# Fitting an antibody to a GNAT family acetyltransferase

A protein surface that mixes charged and nonpolar side chains poses a chemical problem: a binder must cover the nonpolar groups without leaving nearby charges cut off from water and unpaired. The target here, a GNAT family acetyltransferase from Methanosarcinaceae, presents such a surface across a helix and neighbouring strands. Every structure and every verdict on binding comes from prediction rather than measurement.

Target: MKGFSIFIRGWDNPGLAYMVEIAVEGECQGKGYGSYLLLQSLLYLKKNEISIVTLTVDPNNLRAQHLYCDKFGFEFVEYRKDEYGQGRDRLFLKLDMENWKQ

Starting antibody Fv: VH: EVQLVQSGAEVKKPGESLKISCRGSGYTSTSYLVGWVRQMPGKGLEWMGIISLSFRFTRYSPSFQGQVTISADKSINTAYLQWSSLKASDTAMYYCARGNRNVPGLAFAYAYWGQGTLVTVSS VL: DIQMTQSPSSLSASVGDRVTITCRASQSIESYLNWYQQKPGKTPKLLIYAASKLLSGVPSRFSGSGSGTDFTLTISSLQPEDFATYYCQQSYNYLLLSFGQGTKVEIK

The predicted pose of the binder on its target:
Amino acid sequence: MKGFSIFIRGWDNPGLAYMVEIAVEGECQGKGYGSYLLLQSLLYLKKNEISIVTLTVDPNNLRAQHLYCDKFGFEFVEYRKDEYGQGRDRLFLKLDMENWKQ
Amino acid sequence: EVQLVQSGAEVKKPGESLKISCRGSGYTSTSYLVGWVRQMPGKGLEWMGIISLSFRFTRYSPSFQGQVTISADKSINTAYLQWSSLKASDTAMYYCARGNRNVPGLAFAYAYWGQGTLVTVSS
Amino acid sequence: DIQMTQSPSSLSASVGDRVTITCRASQSIESYLNWYQQKPGKTPKLLIYAASKLLSGVPSRFSGSGSGTDFTLTISSLQPEDFATYYCQQSYNYLLLSFGQGTKVEIK
Repeated sequence: MKGFSIFIRGWDNPGLAYMVEIAVEGECQGKGYGSYLLLQSLLYLKKNEISIVTLTVDPNNLRAQHLYCDKFGFEFVEYRKDEYGQGRDRLFLKLDMENWKQ
Repeated sequence: EVQLVQSGAEVKKPGESLKISCRGSGYTSTSYLVGWVRQMPGKGLEWMGIISLSFRFTRYSPSFQGQVTISADKSINTAYLQWSSLKASDTAMYYCARGNRNVPGLAFAYAYWGQGTLVTVSS
Repeated sequence: DIQMTQSPSSLSASVGDRVTITCRASQSIESYLNWYQQKPGKTPKLLIYAASKLLSGVPSRFSGSGSGTDFTLTISSLQPEDFATYYCQQSYNYLLLSFGQGTKVEIK
């Protein structure tokens, strides 16, 4: 097992998916598996008529931000101060699948 | 052709307010982040902050947080840099800049620059 | 905060010389390092991104190398139009970018 991703579809928006989690086994980190896993996940979502993908990420997790924003073209939508309690900020990101390039 | 056109030079007195602009053209998407960069006379480049025109997402350098306001008007593809009360130490050249999201590695490298807006604050 | 330190602060060289400018990051920035040229009275211009990738239209005499914390900009044969100040910039933390202090290159 090298990694997994979890998405949930929007309750009242069947074209929207929220990424709950993406994880790569510790021994596989830094070897491109996260990029590969995300790519396959997005291709699957696009095939299943998802047009918008959203997620949140820790503002201090620079590697994940590079994966999402630089490599996959996610856009910064909002900075959510204290989303999970005091000091637990999140960046809210969105990918418009029509603008997505592999 | 992608262009960033900034508002003209300003001569102001301490305590006055000011809003300068950066208008983008030559592309059909407003999803790019626009950065602001200060250059004091004879000094280097200082990153001030960024804004997304599409979502009004804004981040400030700690040195500029609370000192300026970065804002945008998506309908005219324009970013703004604003002071409520100018100081003499705000005298500088101010640039806007942005990357190119279509090229990996260029999203946050400033490939496009405005011509600059010189702000002079003196008694 | 990721601090960027350039060396030297200034240099003077003749046309045809090989010029080397270094940039050091206070922590690893992988290859997220960009180089800019600014001529007197002009706007900055991106030369190199991702440490070593030349922007289209930039003369091939410019090259970049390095990764991690130590980076180099090289001009293989200095030309009169290369009189400028050069800045490195990290985009590893692109919600908190930072520039080096600049290296002024003077042509004799």

Binder residues carry HC for the heavy chain or LC for the light chain, and unprefixed residues belong to the target. Numbering is sequential along each chain and follows no antibody scheme.

The helical side of the site includes L62, R63, Q65, H66, C69 and D70, while the strands contribute E75 through Y79, L91 and K94. Each mutant is built from, and compared with, the best design so far, called the incumbent.

## HC R101N and LC Y32I

With HC R101N and LC Y32I together, the modelled interface deteriorates sharply. In the incumbent, HC R101 in CDR-H3 hydrogen-bonds to the backbone of G73 and lies against E75, while LC Y32 in CDR-L1 rests on H66. The shorter replacements may fail to reach these partners, but the mutant cannot be placed reliably, and neither mutation can be blamed alone.

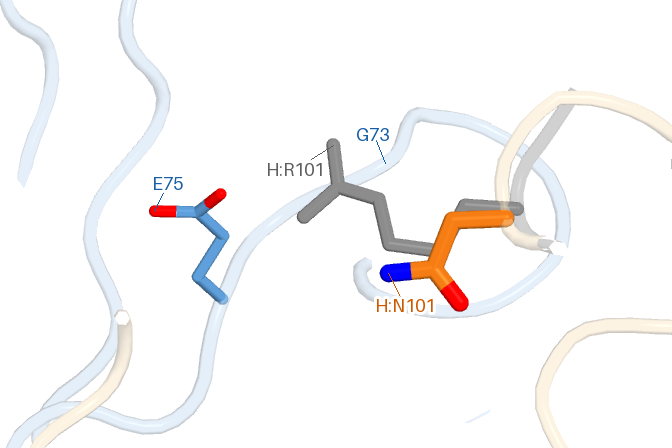
HC R101N is overlaid on the earlier pose, with the old side chain gray, the new one orange, and target residues G73 and E75 blue. Throughout, dashed lines are the polar contacts of just the one model drawn; the text follows the consensus of the predictions, so the two can differ.

## HC F57L

HC F57L makes the modelled interface deteriorate greatly. This CDR-H2 phenylalanine lies across F76, V77, E78, Y79 and L91. Leucine is also hydrophobic, yet gives no dependable binding pose, which suggests that the strands need the breadth of a flat ring.

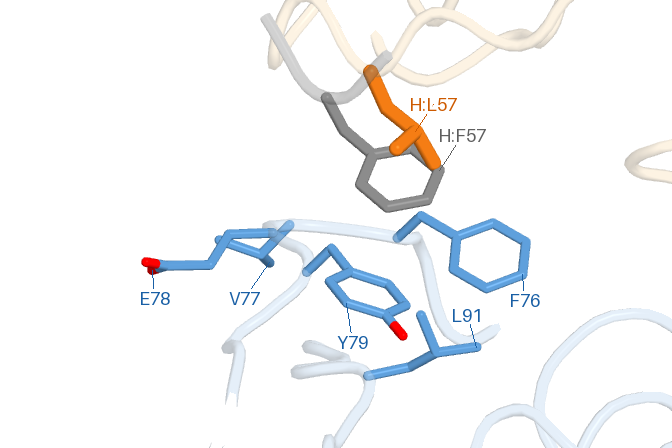
HC F57L is shown with target residues F76, V77, E78, Y79 and L91.

## HC F57Y

Under HC F57Y, the modelled interface again deteriorates severely. Tyrosine keeps the ring that covers the strands and adds only a hydroxyl, but the antibody's placement becomes uncertain. There may be no room, or no polar partner, for a group at the ring's tip.

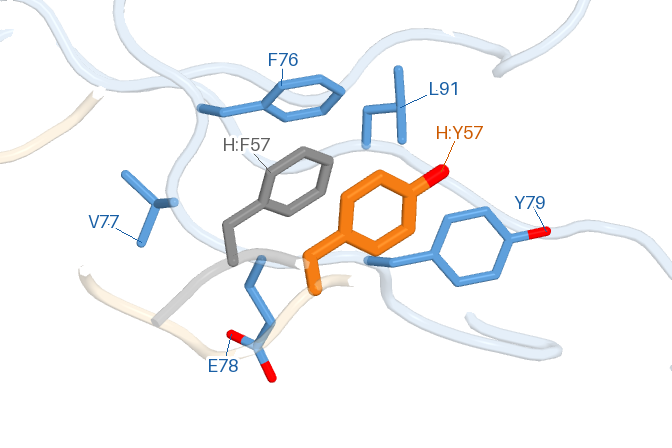
HC F57Y appears beside target residues F76 through Y79 and L91.

## LC S91D

LC S91D leaves the modelled interface about the same. Serine and aspartate both merely graze H66 from CDR-L3, so the new charge probably has little to engage. The incumbent stays.

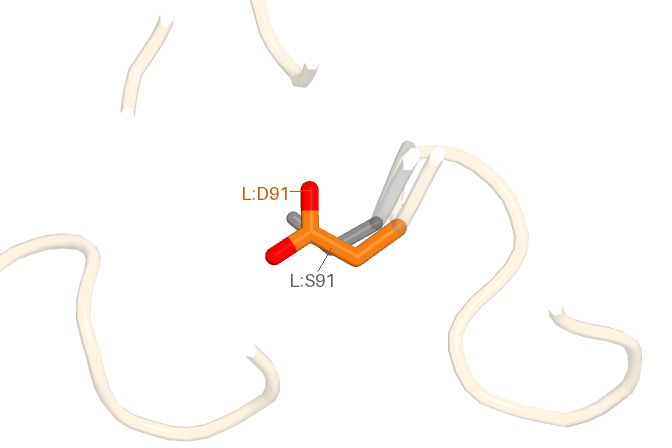
LC S91D is shown with no target residue close enough to draw.

## HC G105I

The modelled interface deteriorates with HC G105I. The glycine's backbone hydrogen-bonds to D70, whereas the mutant has no trustworthy pose. A bulky, branched side chain may crowd the site or prevent the CDR-H3 conformation that presents this bond.

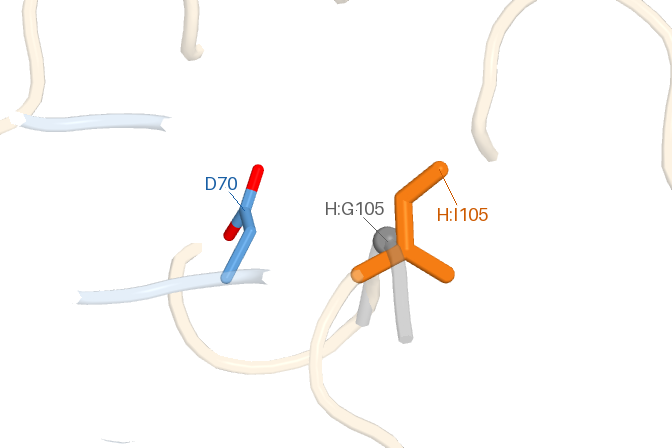
HC G105I is drawn with target residue D70.

## LC Y32L

With LC Y32L, the modelled interface holds steady, and the mutation is not kept. Leucine rests on H66 as tyrosine does, so a ring seems unnecessary for this contact. That casts suspicion on HC R101N in the first mutant, although isoleucine need not behave like leucine.

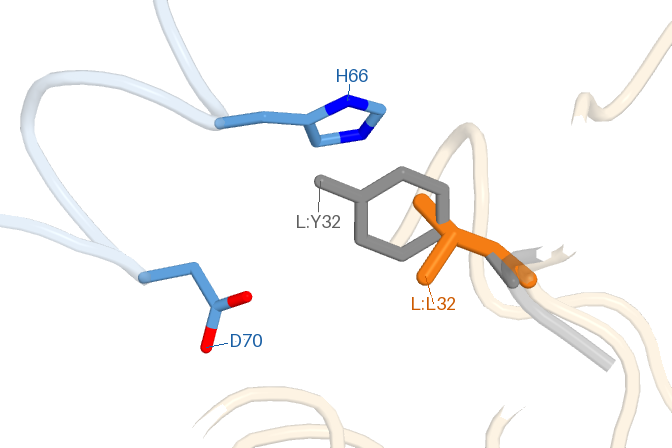
LC Y32L is shown near target residues H66 and D70.

## HC S31N

HC S31N produces no appreciable change in the modelled interface. The CDR-H1 serine touches E75 and hydrogen-bonds to it, while asparagine keeps the contact without the bond. The bond appears to contribute little, perhaps because water can replace it. Serine remains.

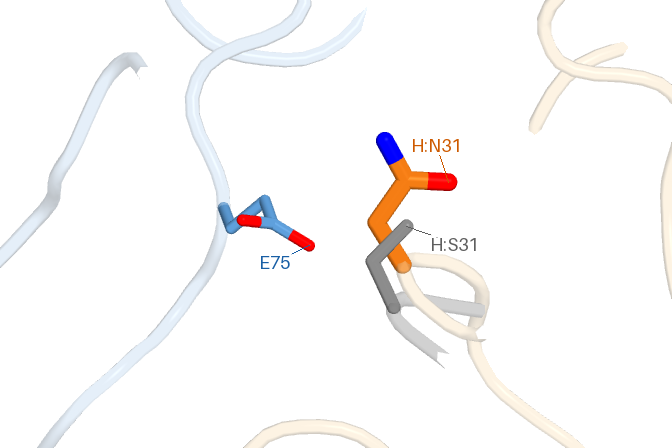
HC S31N appears beside target residue E75.

## LC Y94D

A large deterioration of the modelled interface follows LC Y94D. The CDR-L3 tyrosine spans helix and strand, touching Q65, H66, C69 and F76 and hydrogen-bonding to the Q65 backbone. Aspartate yields no reliable pose. It plausibly removes needed nonpolar surface while adding a charge that is costly to bury.

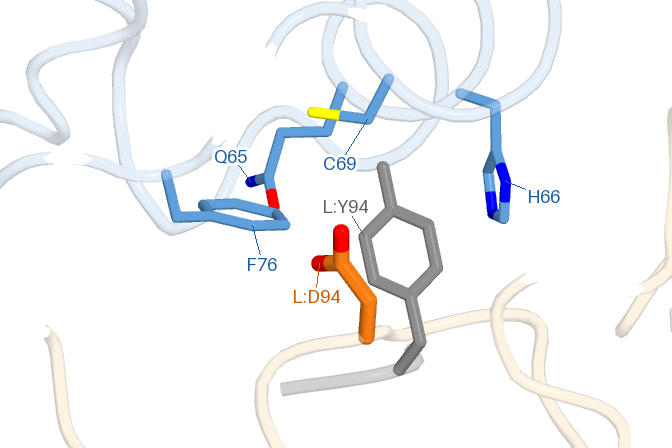
LC Y94D is overlaid on the earlier pose with target residues Q65, H66, C69 and F76.

## LC N93L

The modelled interface is essentially unchanged by LC N93L. Both side chains lie against L62, and the mutant loses the salt bridge between LC E30 and R63. A better hydrophobic match might offset that loss, but with no net gain the incumbent stands.

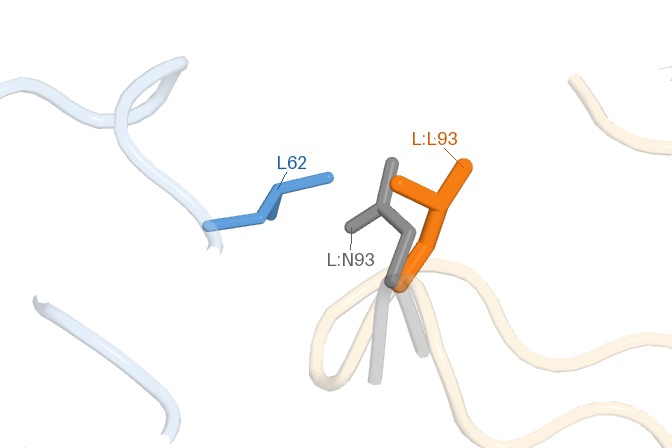
LC N93L is drawn with target residue L62.

## HC V34I and LC S91Y

With HC V34I and LC S91Y together, the modelled interface improves, and this mutant becomes the incumbent. HC position 34 makes no steady target contact before or after, and LC position 91 gives up its faint contact with H66. Elsewhere, LC Y32 gains a hydrogen bond to H66. The larger side chains may act indirectly by adjusting the loops, though their contributions cannot be separated.

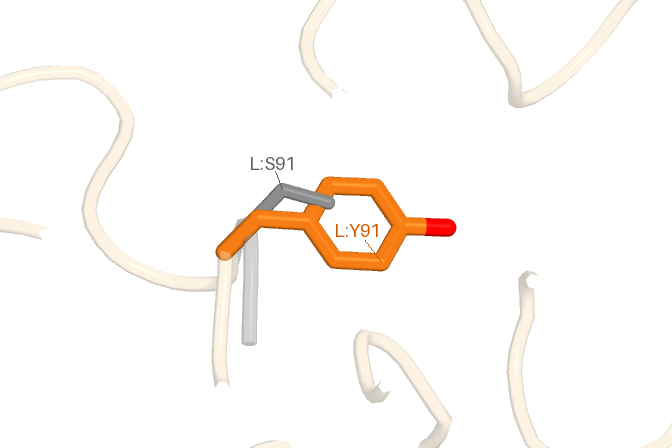
LC S91Y is shown with no target residue near enough to include.

## LC E30Y

LC E30Y causes the modelled interface to deteriorate steeply. The CDR-L1 glutamate forms a salt bridge with R63. Tyrosine still touches and hydrogen-bonds to that arginine, but offers no opposite charge, and the bond from LC Y32 to H66 also disappears. Neutral contact seems a poor substitute for the charge pair.

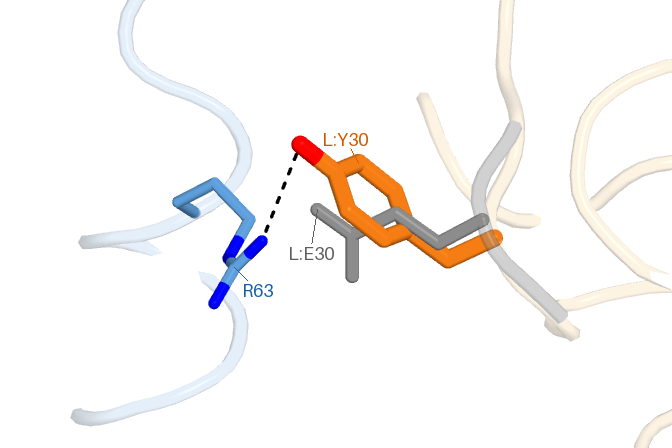
LC E30Y appears beside target residue R63.

## LC E30Q and LC Y94R

When LC E30Q is paired with LC Y94R, the modelled interface deteriorates greatly. Glutamine removes the charge facing R63, and arginine replaces a ring that now lies against H66, C69, D70 and F76. Either could be harmful, and the mutant's placement is too uncertain to show whether arginine finds a partner in D70.

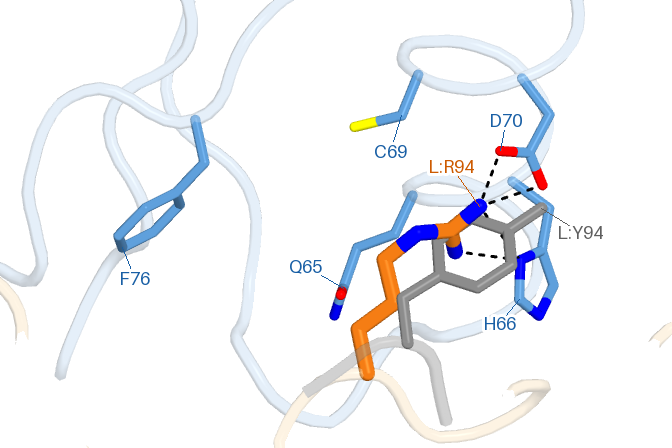
LC Y94R is shown with target residues Q65, H66, C69, D70 and F76.

## HC F57L and HC F108L

The modelled interface deteriorates severely under HC F57L and HC F108L. In the incumbent, HC F57 covers the strands and HC F108 touches C69, D70 and F76. No dependable pose survives the loss of both rings. Since HC F57L is damaging alone in the starting design, this mutant says little about HC position 108.

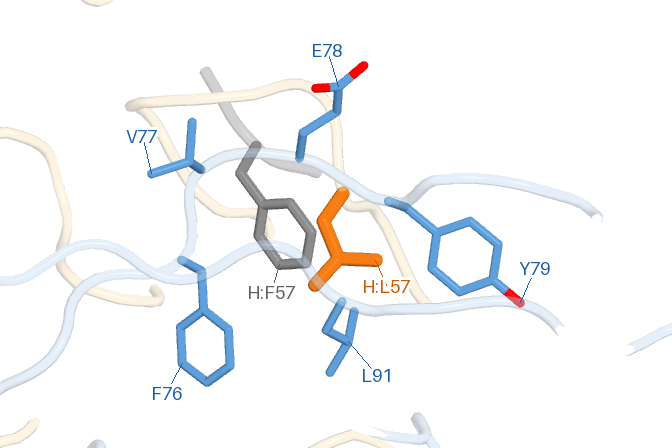
HC F57L is drawn among target residues F76 through Y79 and L91.

## HC F57K and HC A107G

Combining HC F57K with HC A107G makes the modelled interface deteriorate sharply. Lysine puts a flexible, charged chain in place of the ring on the strands, while glycine removes a methyl group from a residue that only brushes D70. The new contacts cannot be assigned. Earlier mutants point to the lost ring, although glycine could also loosen CDR-H3.

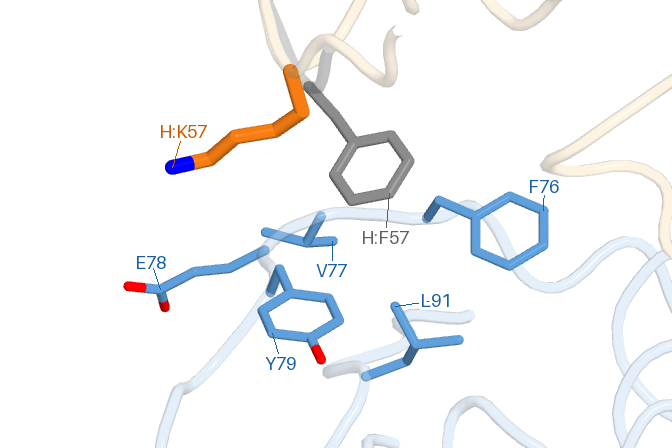
HC F57K is overlaid on the earlier pose with target residues F76 through Y79 and L91.

## HC F57N and LC Y92S

With HC F57N and LC Y92S, the modelled interface deteriorates. Asparagine trades the ring's broad coverage for contact with V77 and a hydrogen bond to the F76 backbone. LC S92 keeps the tyrosine's contact with L62 and its backbone hydrogen bond to H66, but loses the packing against that histidine.

The antibody also shifts. HC S52 gains a hydrogen bond to E75, and HC F55 leaves V77 for I52 and D96, while HC L33 loses F76 and HC R59 loses Y79. The new contacts apparently do not repay the lost packing.

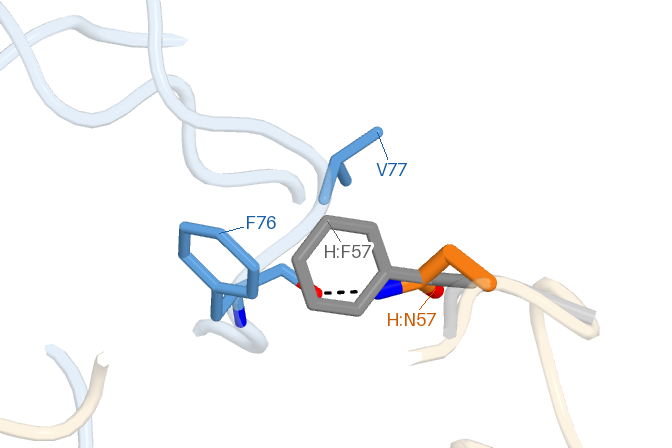
HC F57N is shown with target residues F76 and V77, with the old binder overlaid on the new pose.

## LC E30S and LC Y94H

LC E30S and LC Y94H together make the modelled interface deteriorate. Serine loses the salt bridge to R63. Histidine touches Q65, H66 and F76 and hydrogen-bonds to H66 and D70, without the tyrosine's contact with C69. Elsewhere, HC R101 gains a salt bridge to E75, and LC Y32 loses its bond to H66. The missing charge at LC position 30 may outweigh the new polar contacts, but the histidine could also carry a cost.

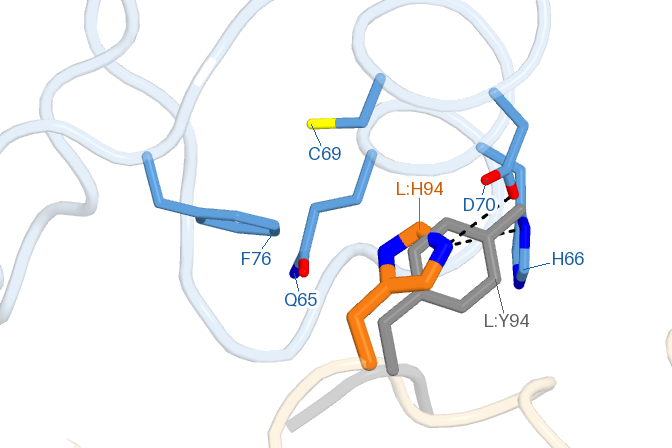
LC Y94H appears with target residues Q65, H66, C69, D70 and F76.

## LC Y94L

Under LC Y94L, the modelled interface improves, giving a new incumbent. Leucine retains H66 and F76, picks up Q65, and gives up C69 and D70. The contacts around H66 reorganize: LC Y91 now lies against it and forms a backbone hydrogen bond to it, while LC Y32 loses its hydrogen bond and LC Y92 its packing there. A compact hydrophobic side chain may let CDR-L3 settle better while preserving nonpolar coverage that aspartate cannot supply.

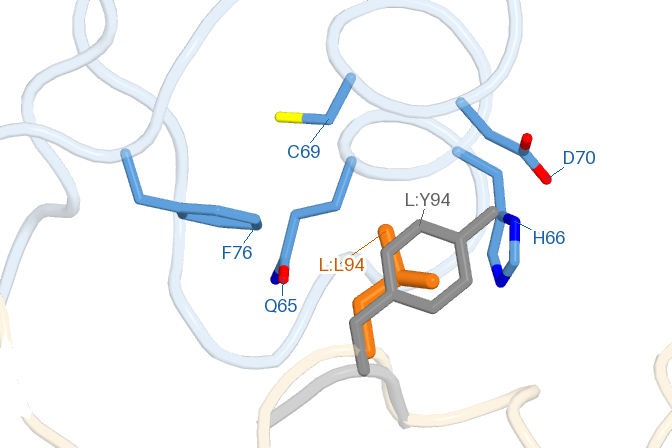
LC Y94L is drawn with target residues Q65, H66, C69, D70 and F76.

## HC S31N and HC N102Q

HC S31N with HC N102Q leaves the modelled interface much as it is. HC N31 again touches E75 without the serine's hydrogen bond, and neither amide at HC position 102 steadily engages the target. LC Y92 gains contact with R63, but the incumbent is retained.

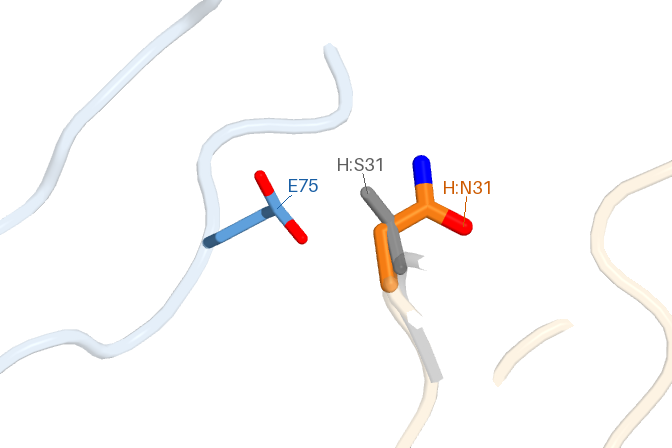
HC S31N is shown beside target residue E75.

## HC V34I, LC S91Y and LC Y94L

The best design overall carries HC V34I, LC S91Y and LC Y94L. Its modelled interface improves greatly on that of the starting design, although the prediction is only moderately confident.

Final design: VH: EVQLVQSGAEVKKPGESLKISCRGSGYTSTSYLIGWVRQMPGKGLEWMGIISLSFRFTRYSPSFQGQVTISADKSINTAYLQWSSLKASDTAMYYCARGNRNVPGLAFAYAYWGQGTLVTVSS VL: DIQMTQSPSSLSASVGDRVTITCRASQSIESYLNWYQQKPGKTPKLLIYAASKLLSGVPSRFSGSGSGTDFTLTISSLQPEDFATYYCQQYYNLLLLSFGQGTKVEIK

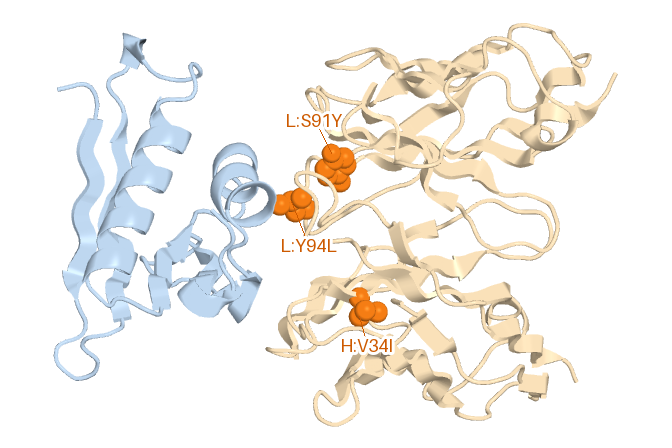
The whole final complex shows the target in pale blue and the binder in pale orange, with the side chains of HC V34I, LC S91Y and LC Y94L as orange spheres.

## What this target wants from a binder

On the strands, the predictions favor phenylalanine at HC position 57, where even leucine and tyrosine fare much worse. HC L33, HC F55, HC F108 and LC L95 extend the nonpolar coverage, although none is tested alone.

On the helix, they favor a negative charge at LC position 30 opposite R63, and a compact hydrophobic residue, leucine, at LC position 94 between H66 and F76. The pair HC I34 and LC Y91 is also preferred, with the tyrosine ultimately lying against H66. In CDR-H3, the predictions support keeping glycine at HC position 105 and, less certainly, arginine at HC position 101.

The changes to avoid are replacing HC F57, neutralizing LC E30, putting a charge at LC position 94, and adding bulk at HC position 105. HC position 31 and LC positions 32 and 93 tolerate the single mutations tried. Across this site, predicted binding appears to depend more on well-fitted nonpolar contacts and a well-placed charge pair than on additional hydrogen bonds.